The target was a two-component system response regulator from Actinomycetes.

Target sequence: MEAVSRRAAARATPPPTVVEIGDVRIDIQARQVHAGDELIPLTSKEFDVLAVLAVRHGAAVSRQQLMDEVWGDAYLAISRSLDVHVAQLRAKLRRPGLLTTIRNFGYRLGG

Starting nanobody, numbered sequentially along the chain: DVQLQASGGGSVQAGGSLRLSCVASQNISIFDSLGWYRQVPGSQRERVALIVLGFILYAGSVEGRFTISRDNAKNSIYLQMNNLKPEDSAVYYCRAAGSLSYWGQGTQVTVSS

Here is the predicted structure of the unmutated complex.
Amino acid sequence: MEAVSRRAAARATPPPTVVEIGDVRIDIQARQVHAGDELIPLTSKEFDVLAVLAVRHGAAVSRQQLMDEVWGDAYLAISRSLDVHVAQLRAKLRRPGLLTTIRNFGYRLGG
Amino acid sequence: DVQLQASGGGSVQAGGSLRLSCVASQNISIFDSLGWYRQVPGSQRERVALIVLGFILYAGSVEGRFTISRDNAKNSIYLQMNNLKPEDSAVYYCRAAGSLSYWGQGTQVTVSS
């Protein structure tokens, strides 16, 4: 029901802008994230990584896809920057189990 | 193989507008991710705007000024660029991605102060 309603609304109304996982609320349009009642300050790139994962919450997202959708380039140096950004997101959100490393593939938000 | 042809670039003064178009050789509804990227010579390519599974993502620097859209009947994606600034000057590339990623050739946008 909700998935069908959401697709119908997308054709007639603005696209969805918020993803919620547990008590974490990610407002993609406002570029804000709350963990519980707390607004979590993120850098622009930290937010971009979170947003790419959030639009696919519950699904594994490959390293290549994250790098393409956040940075636009797939250089090796950017690949290590991805890992640093995920580490910062884990530290700032303080929600164990929210961000999962999928060994030899990428990351998943939620699920 | 999918081919993307970007167009609509040009020269404009700061505060002006441009609309970029990207026409795909195949049905764009099969792609998970459709978007625009830009690159200034000597810099890394920057993600500008994406449509991903019904969500729209913008770079913070273009939020509120740029609007991405799609027209599946015309196999096209668009970027409406308003209130242009000199720092928006770049070659703009469209991209369509699913299991594979395809890029357009690019269209030059030049914004003079």

All structures and changes in binding described here were predicted by calculation, and none was measured.

## Trial 1: Ser33

Changing serine 33 to threonine in the binder's CDR1 left predicted binding about the same. Ser33 hydrogen-bonded to target Glu69, and threonine, which also carries a hydroxyl close to the backbone, kept that bond and added one to target Arg56. The addition brought no clear benefit, so the starting design remained the incumbent.

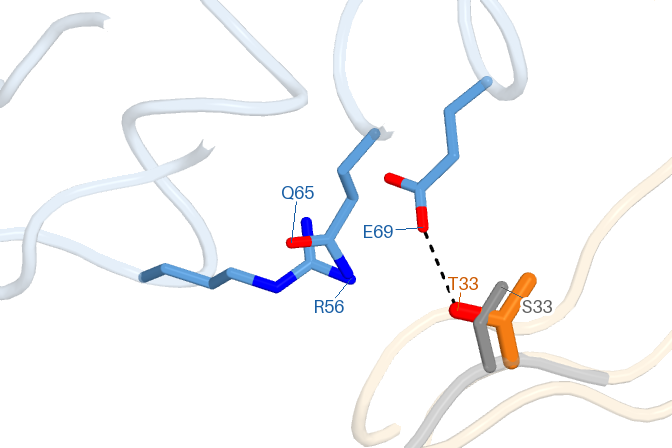
Serine 33 (gray) to threonine (orange), with target Arg56, Gln65 and Glu69 in blue. These views use one predicted model apiece and draw its polar contacts as dashes; the text counts only contacts that most of the models share.

## Trial 2: Ser33, Leu50, Leu53 and Tyr58

Serine 33 to asparagine was combined with three CDR2 changes, leucine 50 to asparagine, leucine 53 to tyrosine and tyrosine 58 to tryptophan, and computed binding went down. Asn33 still hydrogen-bonded to target Glu69, but Asn50 lost leucine's packing against that residue. Tyr53 settled against target Arg56, while Trp58 kept the backbone hydrogen bond to target Arg31 and added contact with Gln29. Lost packing around Glu69 may have outweighed these gains, though the trial could not separate the changes.

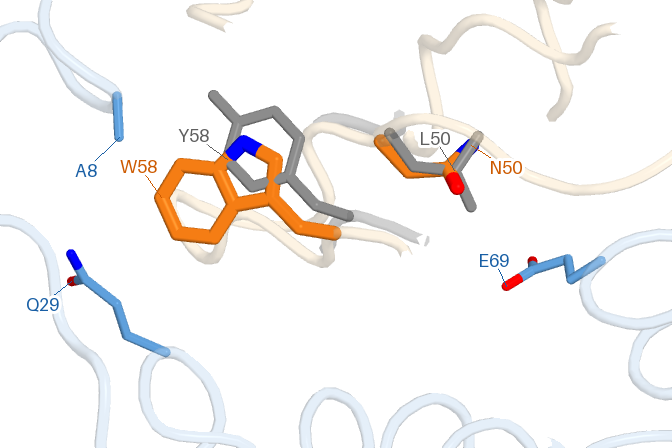
Tyrosine 58 to tryptophan and leucine 50 to asparagine, with target Ala8, Gln29 and Glu69.

## Trial 3: Leu50

Leucine 50 to methionine was neither favored nor disfavored by the calculation. Methionine lay against target Glu69 as leucine had. Nearby, binder Tyr37 gained contact with Glu69 and binder Arg47 lost it. Another nonpolar side chain of similar size apparently did the same job, and the incumbent kept its leucine.

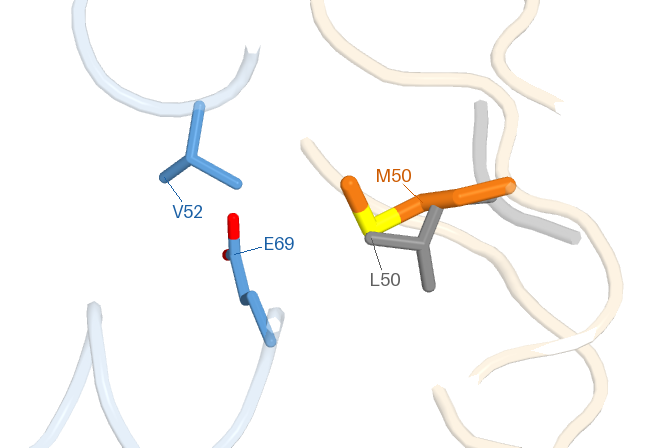
Leucine 50 to methionine, with target Val52 and Glu69.

## Trial 4: Leu50

With leucine 50 to arginine, predicted binding was greatly reduced. Leucine had rested on target Glu69, so a salt bridge might have seemed within reach, but the variant could not be placed reliably on the target. Given that methionine was tolerated, this spot probably needed nonpolar packing and could not accommodate a long, charged side chain.

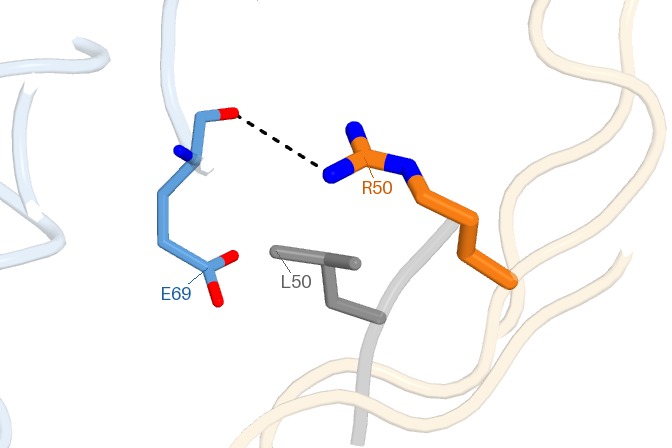
Leucine 50 to arginine, with target Glu69.

## Trial 5: Ser33

Serine 33 to asparagine, this time alone, was disfavored by the calculation. Both side chains hydrogen-bonded to target Glu69, so the contacts did not explain the loss. One possibility is that the small hydroxyl groups of serine and threonine fitted more easily than a larger amide.

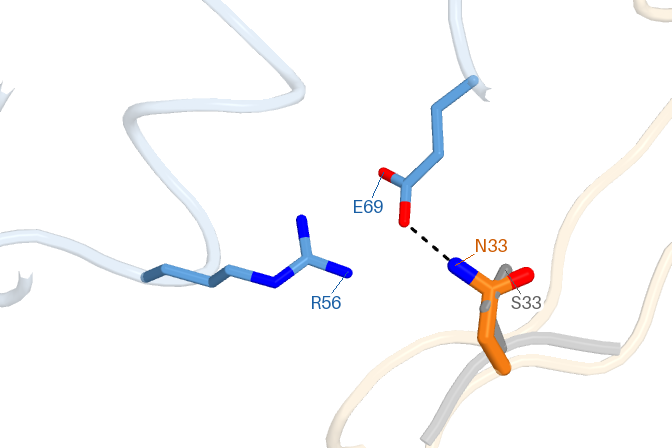
Serine 33 to asparagine, with target Arg56 and Glu69.

## Trial 6: Gly54

Changing glycine 54 to lysine in CDR2 reduced predicted binding. Glycine had only grazed target Pro15 and Pro16, and lysine did no more than brush Pro16. Elsewhere, binder Arg95 gained a salt bridge to target Glu69, while binder Arg47 stopped packing there. Lysine may have added bulk and restricted the loop without finding a partner of its own.

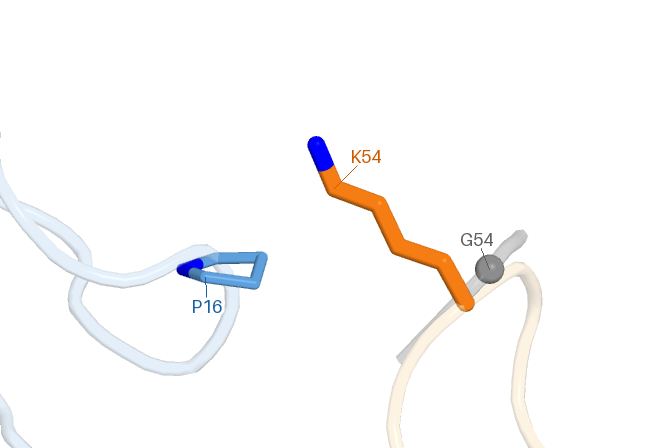
Glycine 54 to lysine, with target Pro16.

## Trial 7: Leu53

With leucine 53 to isoleucine, computed binding went up, and the variant became the incumbent. Leucine had hardly reached target Val55 and Arg56, whereas isoleucine packed against both. Isoleucine branches closer to the backbone, which may have suited the surface of this target helix better.

The wider interface shifted too. Binder Arg47, in the framework, left target Glu69 and hydrogen-bonded to the backbone of Val70 and Trp71, although it also came near the positive charge of target Lys45. Binder Val52 lost contact with target Val55, and binder Phe55 with target Pro16. The gain could therefore have reflected this rearrangement as well as the local fit.

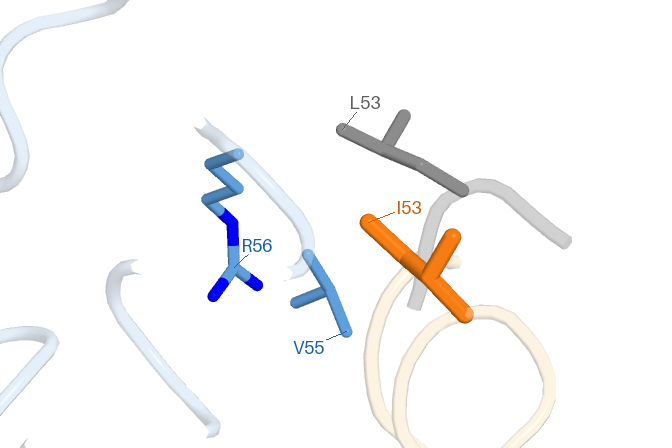
Leucine 53 to isoleucine, with target Val55 and Arg56.

## Trial 8: Asp32, Ser33, Phe55 and Arg95

Together, aspartate 32 to glycine, serine 33 to tyrosine, phenylalanine 55 to tyrosine and arginine 95 to proline were strongly disfavored by the calculation. No dependable model of the complex emerged. In the incumbent, Asp32 and Ser33 made only marginal contact, Phe55 lay on target Ile28, Ala51, Val52 and Val55, and Arg95 in CDR3 formed a salt bridge with target Asp68. Proline removed that charge and could have distorted the backbone, making it a plausible but unproven culprit.

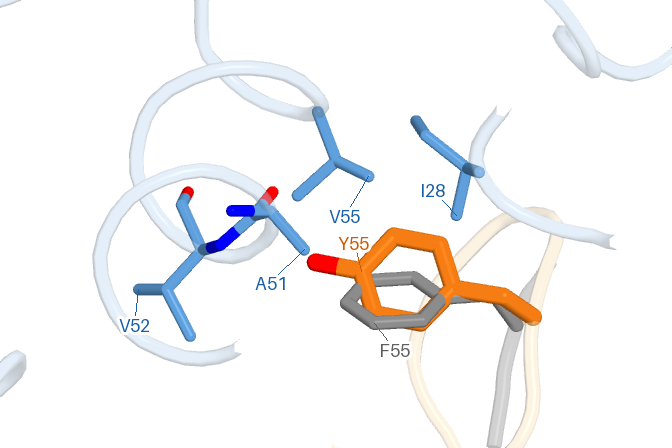
Phenylalanine 55 to tyrosine, with the variant laid onto the earlier design's pose beside target Ile28, Ala51, Val52 and Val55.

## Trial 9: Asp32, Leu50, Phe55 and Arg95

Aspartate 32 to phenylalanine, leucine 50 to phenylalanine, phenylalanine 55 to asparagine and arginine 95 to leucine sent computed binding sharply down. The binder's position became uncertain, leaving only the old contacts to reason from. The set removed the charge that paired with target Asp68, put a rigid ring where leucine had met target Glu69, and offered a polar amide to the nonpolar patch around target Ile28. Any of these could have contributed.

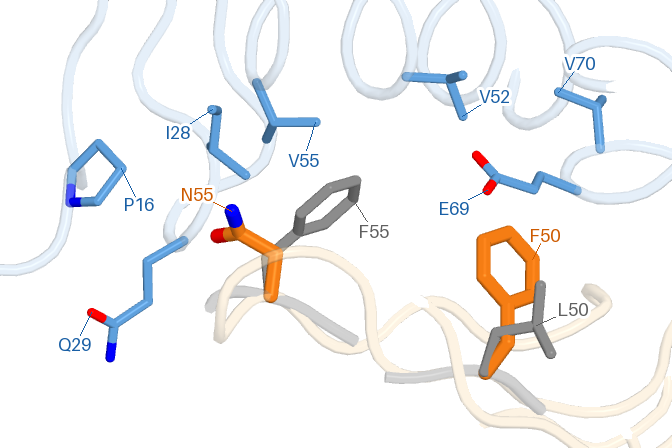
Phenylalanine 55 to asparagine and leucine 50 to phenylalanine, laid onto the earlier design's pose, with target residues including Ile28, Val52, Val55 and Glu69.

## Trial 10: Phe55

Phenylalanine 55 to alanine improved predicted binding and was carried forward alongside Ile53. The ring had covered target Ile28, Ala51, Val52 and Val55, of which alanine reached only Ile28, and binder Leu57 also lost its contact with target Asp48.

In exchange, binder Asp32 formed a salt bridge with target Arg56, Ser33 regained its hydrogen bond to target Glu69, and the Gly54 backbone bonded to target Thr17. The ring, despite its own packing, may have held the neighboring loops away from these polar partners.

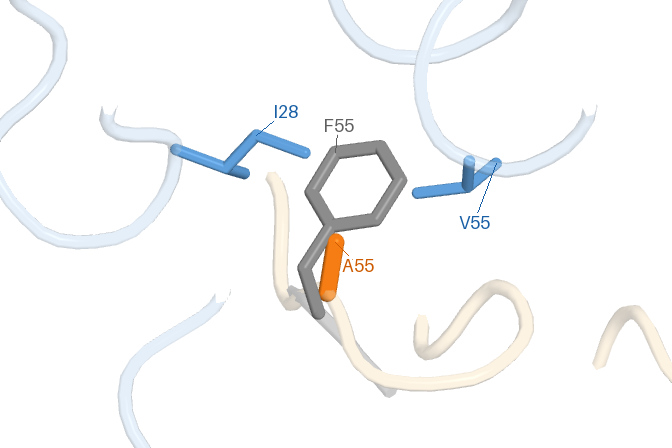
Phenylalanine 55 to alanine, with the old binder laid onto the new pose beside target Ile28 and Val55.

## Trial 11: Arg95

After arginine 95 to lysine, predicted binding was essentially unchanged, and the incumbent stayed. Lysine preserved the salt bridge to target Asp68 without arginine's packing. Binder Tyr37 gained a hydrogen bond to Asp68 and binder Trp103 met target Asp73, while the hydrogen bonds from binder Ser33 and Gly54 disappeared. Positive charge seemed to matter more here than which side chain supplied it.

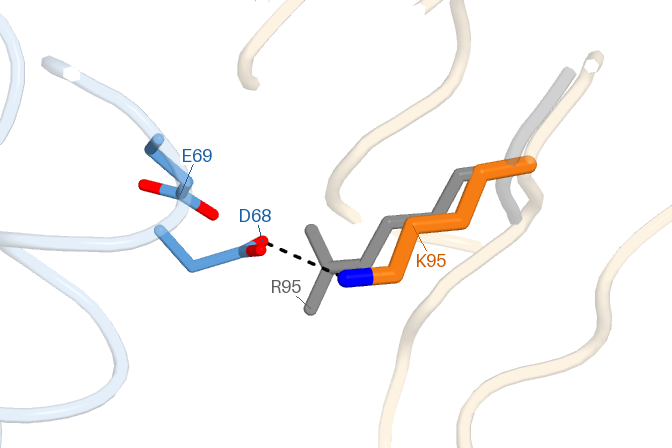
Arginine 95 to lysine, with target Asp68 and Glu69.

## Trial 12: Ser33

Serine 33 to asparagine, now in the incumbent carrying Ile53 and Ala55, greatly reduced predicted binding. Serine had hydrogen-bonded to target Glu69, while the asparagine variant had no trustworthy bound arrangement. The penalty was larger than in the starting design, perhaps because CDR1, now also tied to target Arg56, had less freedom to make room for an amide.

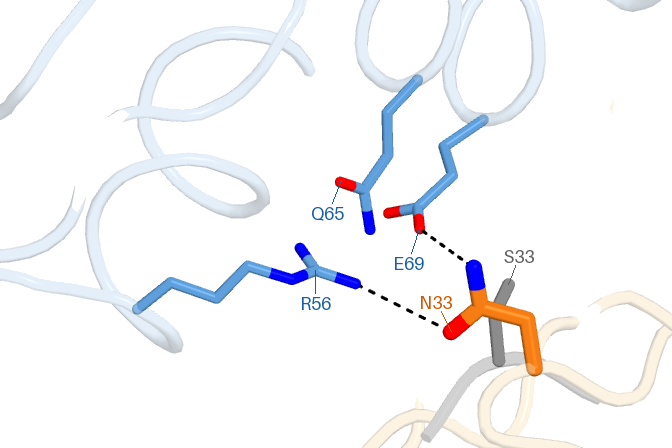
Serine 33 to asparagine, with target Arg56, Gln65 and Glu69.

## Trial 13: Asp32, Leu50, Ile53 and Ile56

Aspartate 32 to asparagine, leucine 50 to lysine, isoleucine 53 to aspartate and isoleucine 56 to phenylalanine were heavily disfavored as a group, and the calculation could not settle on a complex. Asn32 lacked the charge that had paired with target Arg56. Lys50 and Asp53 introduced charges where nonpolar side chains had met target Glu69 and Val55, respectively, while Ile56 had no consistent contact to lose. Lys50 echoed the earlier arginine at that position, but the blame could not be assigned to one change.

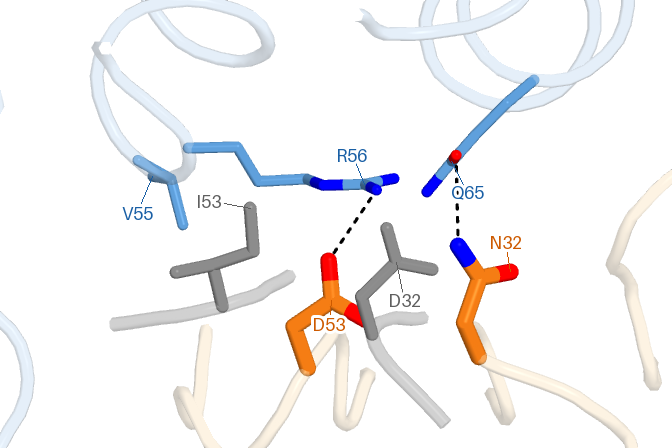
Isoleucine 53 to aspartate and aspartate 32 to asparagine, with target Val55, Arg56 and Gln65.

## Trial 14: Asp32, Gly54, Tyr58 and Arg95

Aspartate 32 to glutamate, glycine 54 to alanine, tyrosine 58 to methionine and arginine 95 to lysine were favored by the calculation, and all four entered the incumbent. Glu32 and Lys95 maintained the salt bridges to target Arg56 and Asp68, respectively. Ala54 packed against target Thr17 in place of glycine's backbone hydrogen bond. Tyr58 had by now only skimmed target Asp48, and Met58 found no lasting partner.

Elsewhere, binder Tyr37 gained a hydrogen bond to target Asp68, Leu57 returned to target Asp48, and Ser33 lost its bond to target Glu69. Lys95 alone had been neutral, so the gain presumably required at least one of the other changes. The alanine methyl was a reasonable candidate, but it was not tested separately.

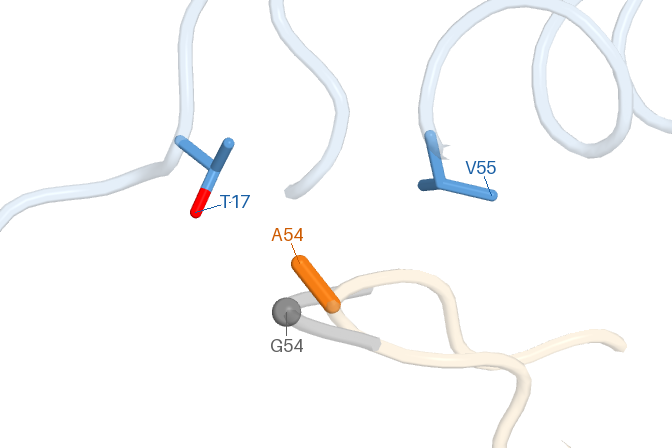
Glycine 54 to alanine, with target Thr17 and Val55.

## Trial 15: Leu57

On changing leucine 57 to isoleucine in CDR2, computed binding went down. Both residues packed against target Asp48, but binder Tyr37 lost its hydrogen bonds and packing with target Asp68. A new hydrogen bond from binder Glu32 to target Gln65 evidently did not compensate. The altered branching may have nudged the binder enough to disturb its framework contacts.

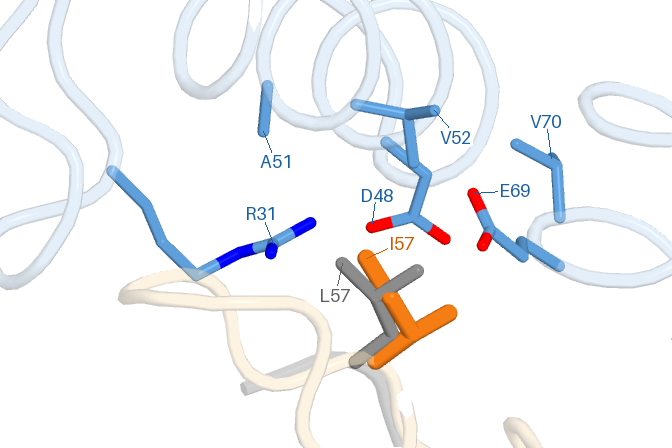
Leucine 57 to isoleucine, with target residues including Asp48, Ala51 and Val52.

## Trial 16: Leu57

Leucine 57 to asparagine reduced predicted binding by a large margin, leaving the incumbent in place. Leucine had lain against target Asp48, and with asparagine no convincing placement of the binder remained. Taken with the isoleucine result, this suggested that the position depended on both the shape and the nonpolar character of leucine.

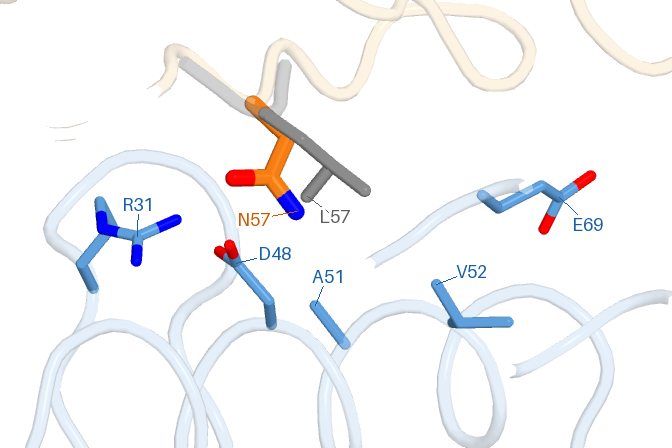
Leucine 57 to asparagine, laid onto the earlier design's pose, with target Arg31, Asp48, Ala51, Val52 and Glu69.

## The final design

The best design came from trial 14, and its predicted binding was greatly improved over the start. It carried aspartate 32 to glutamate, leucine 53 to isoleucine, glycine 54 to alanine, phenylalanine 55 to alanine, tyrosine 58 to methionine and arginine 95 to lysine.

Final sequence: DVQLQASGGGSVQAGGSLRLSCVASQNISIFESLGWYRQVPGSQRERVALIVIAAILMAGSVEGRFTISRDNAKNSIYLQMNNLKPEDSAVYYCKAAGSLSYWGQGTQVTVSS

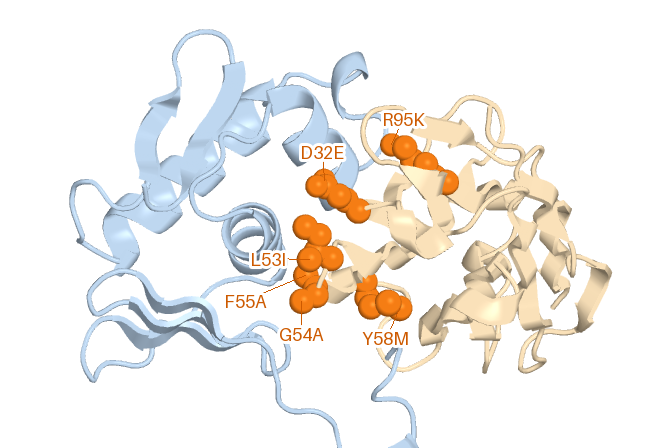
The final complex, with the target in pale blue, the binder in pale orange and the side chains that differ from the start as orange spheres.

## What the target wanted

The predictions favored an acidic side chain at binder position 32, facing target Arg56, and a basic one at 95, facing target Asp68. The framework also carried part of the modelled interface, though it was never varied: Tyr37 met target Asp68 and Gly72, Arg45 made a backbone bond to target Asp73, and Arg47 engaged target Asp48, Val70 and Trp71.

In CDR2, the calculation preferred small to medium nonpolar side chains. Leu50 and Val52 rested on target Glu69, Ile53 on target Val55, Ala54 on target Thr17 and Leu57 on target Asp48. Methionine was tolerated at 50, and alanine outperformed phenylalanine at 55. Shape preferences were local, with isoleucine favored over leucine at 53 and the reverse at 57.

The predictions argued against asparagine at binder positions 33 and 57, arginine at 50 and lysine at 54. Combinations that removed the charge at 32 or 95 were also strongly disfavored, so keeping both salt bridges looked the safer choice, although neither loss was tested alone.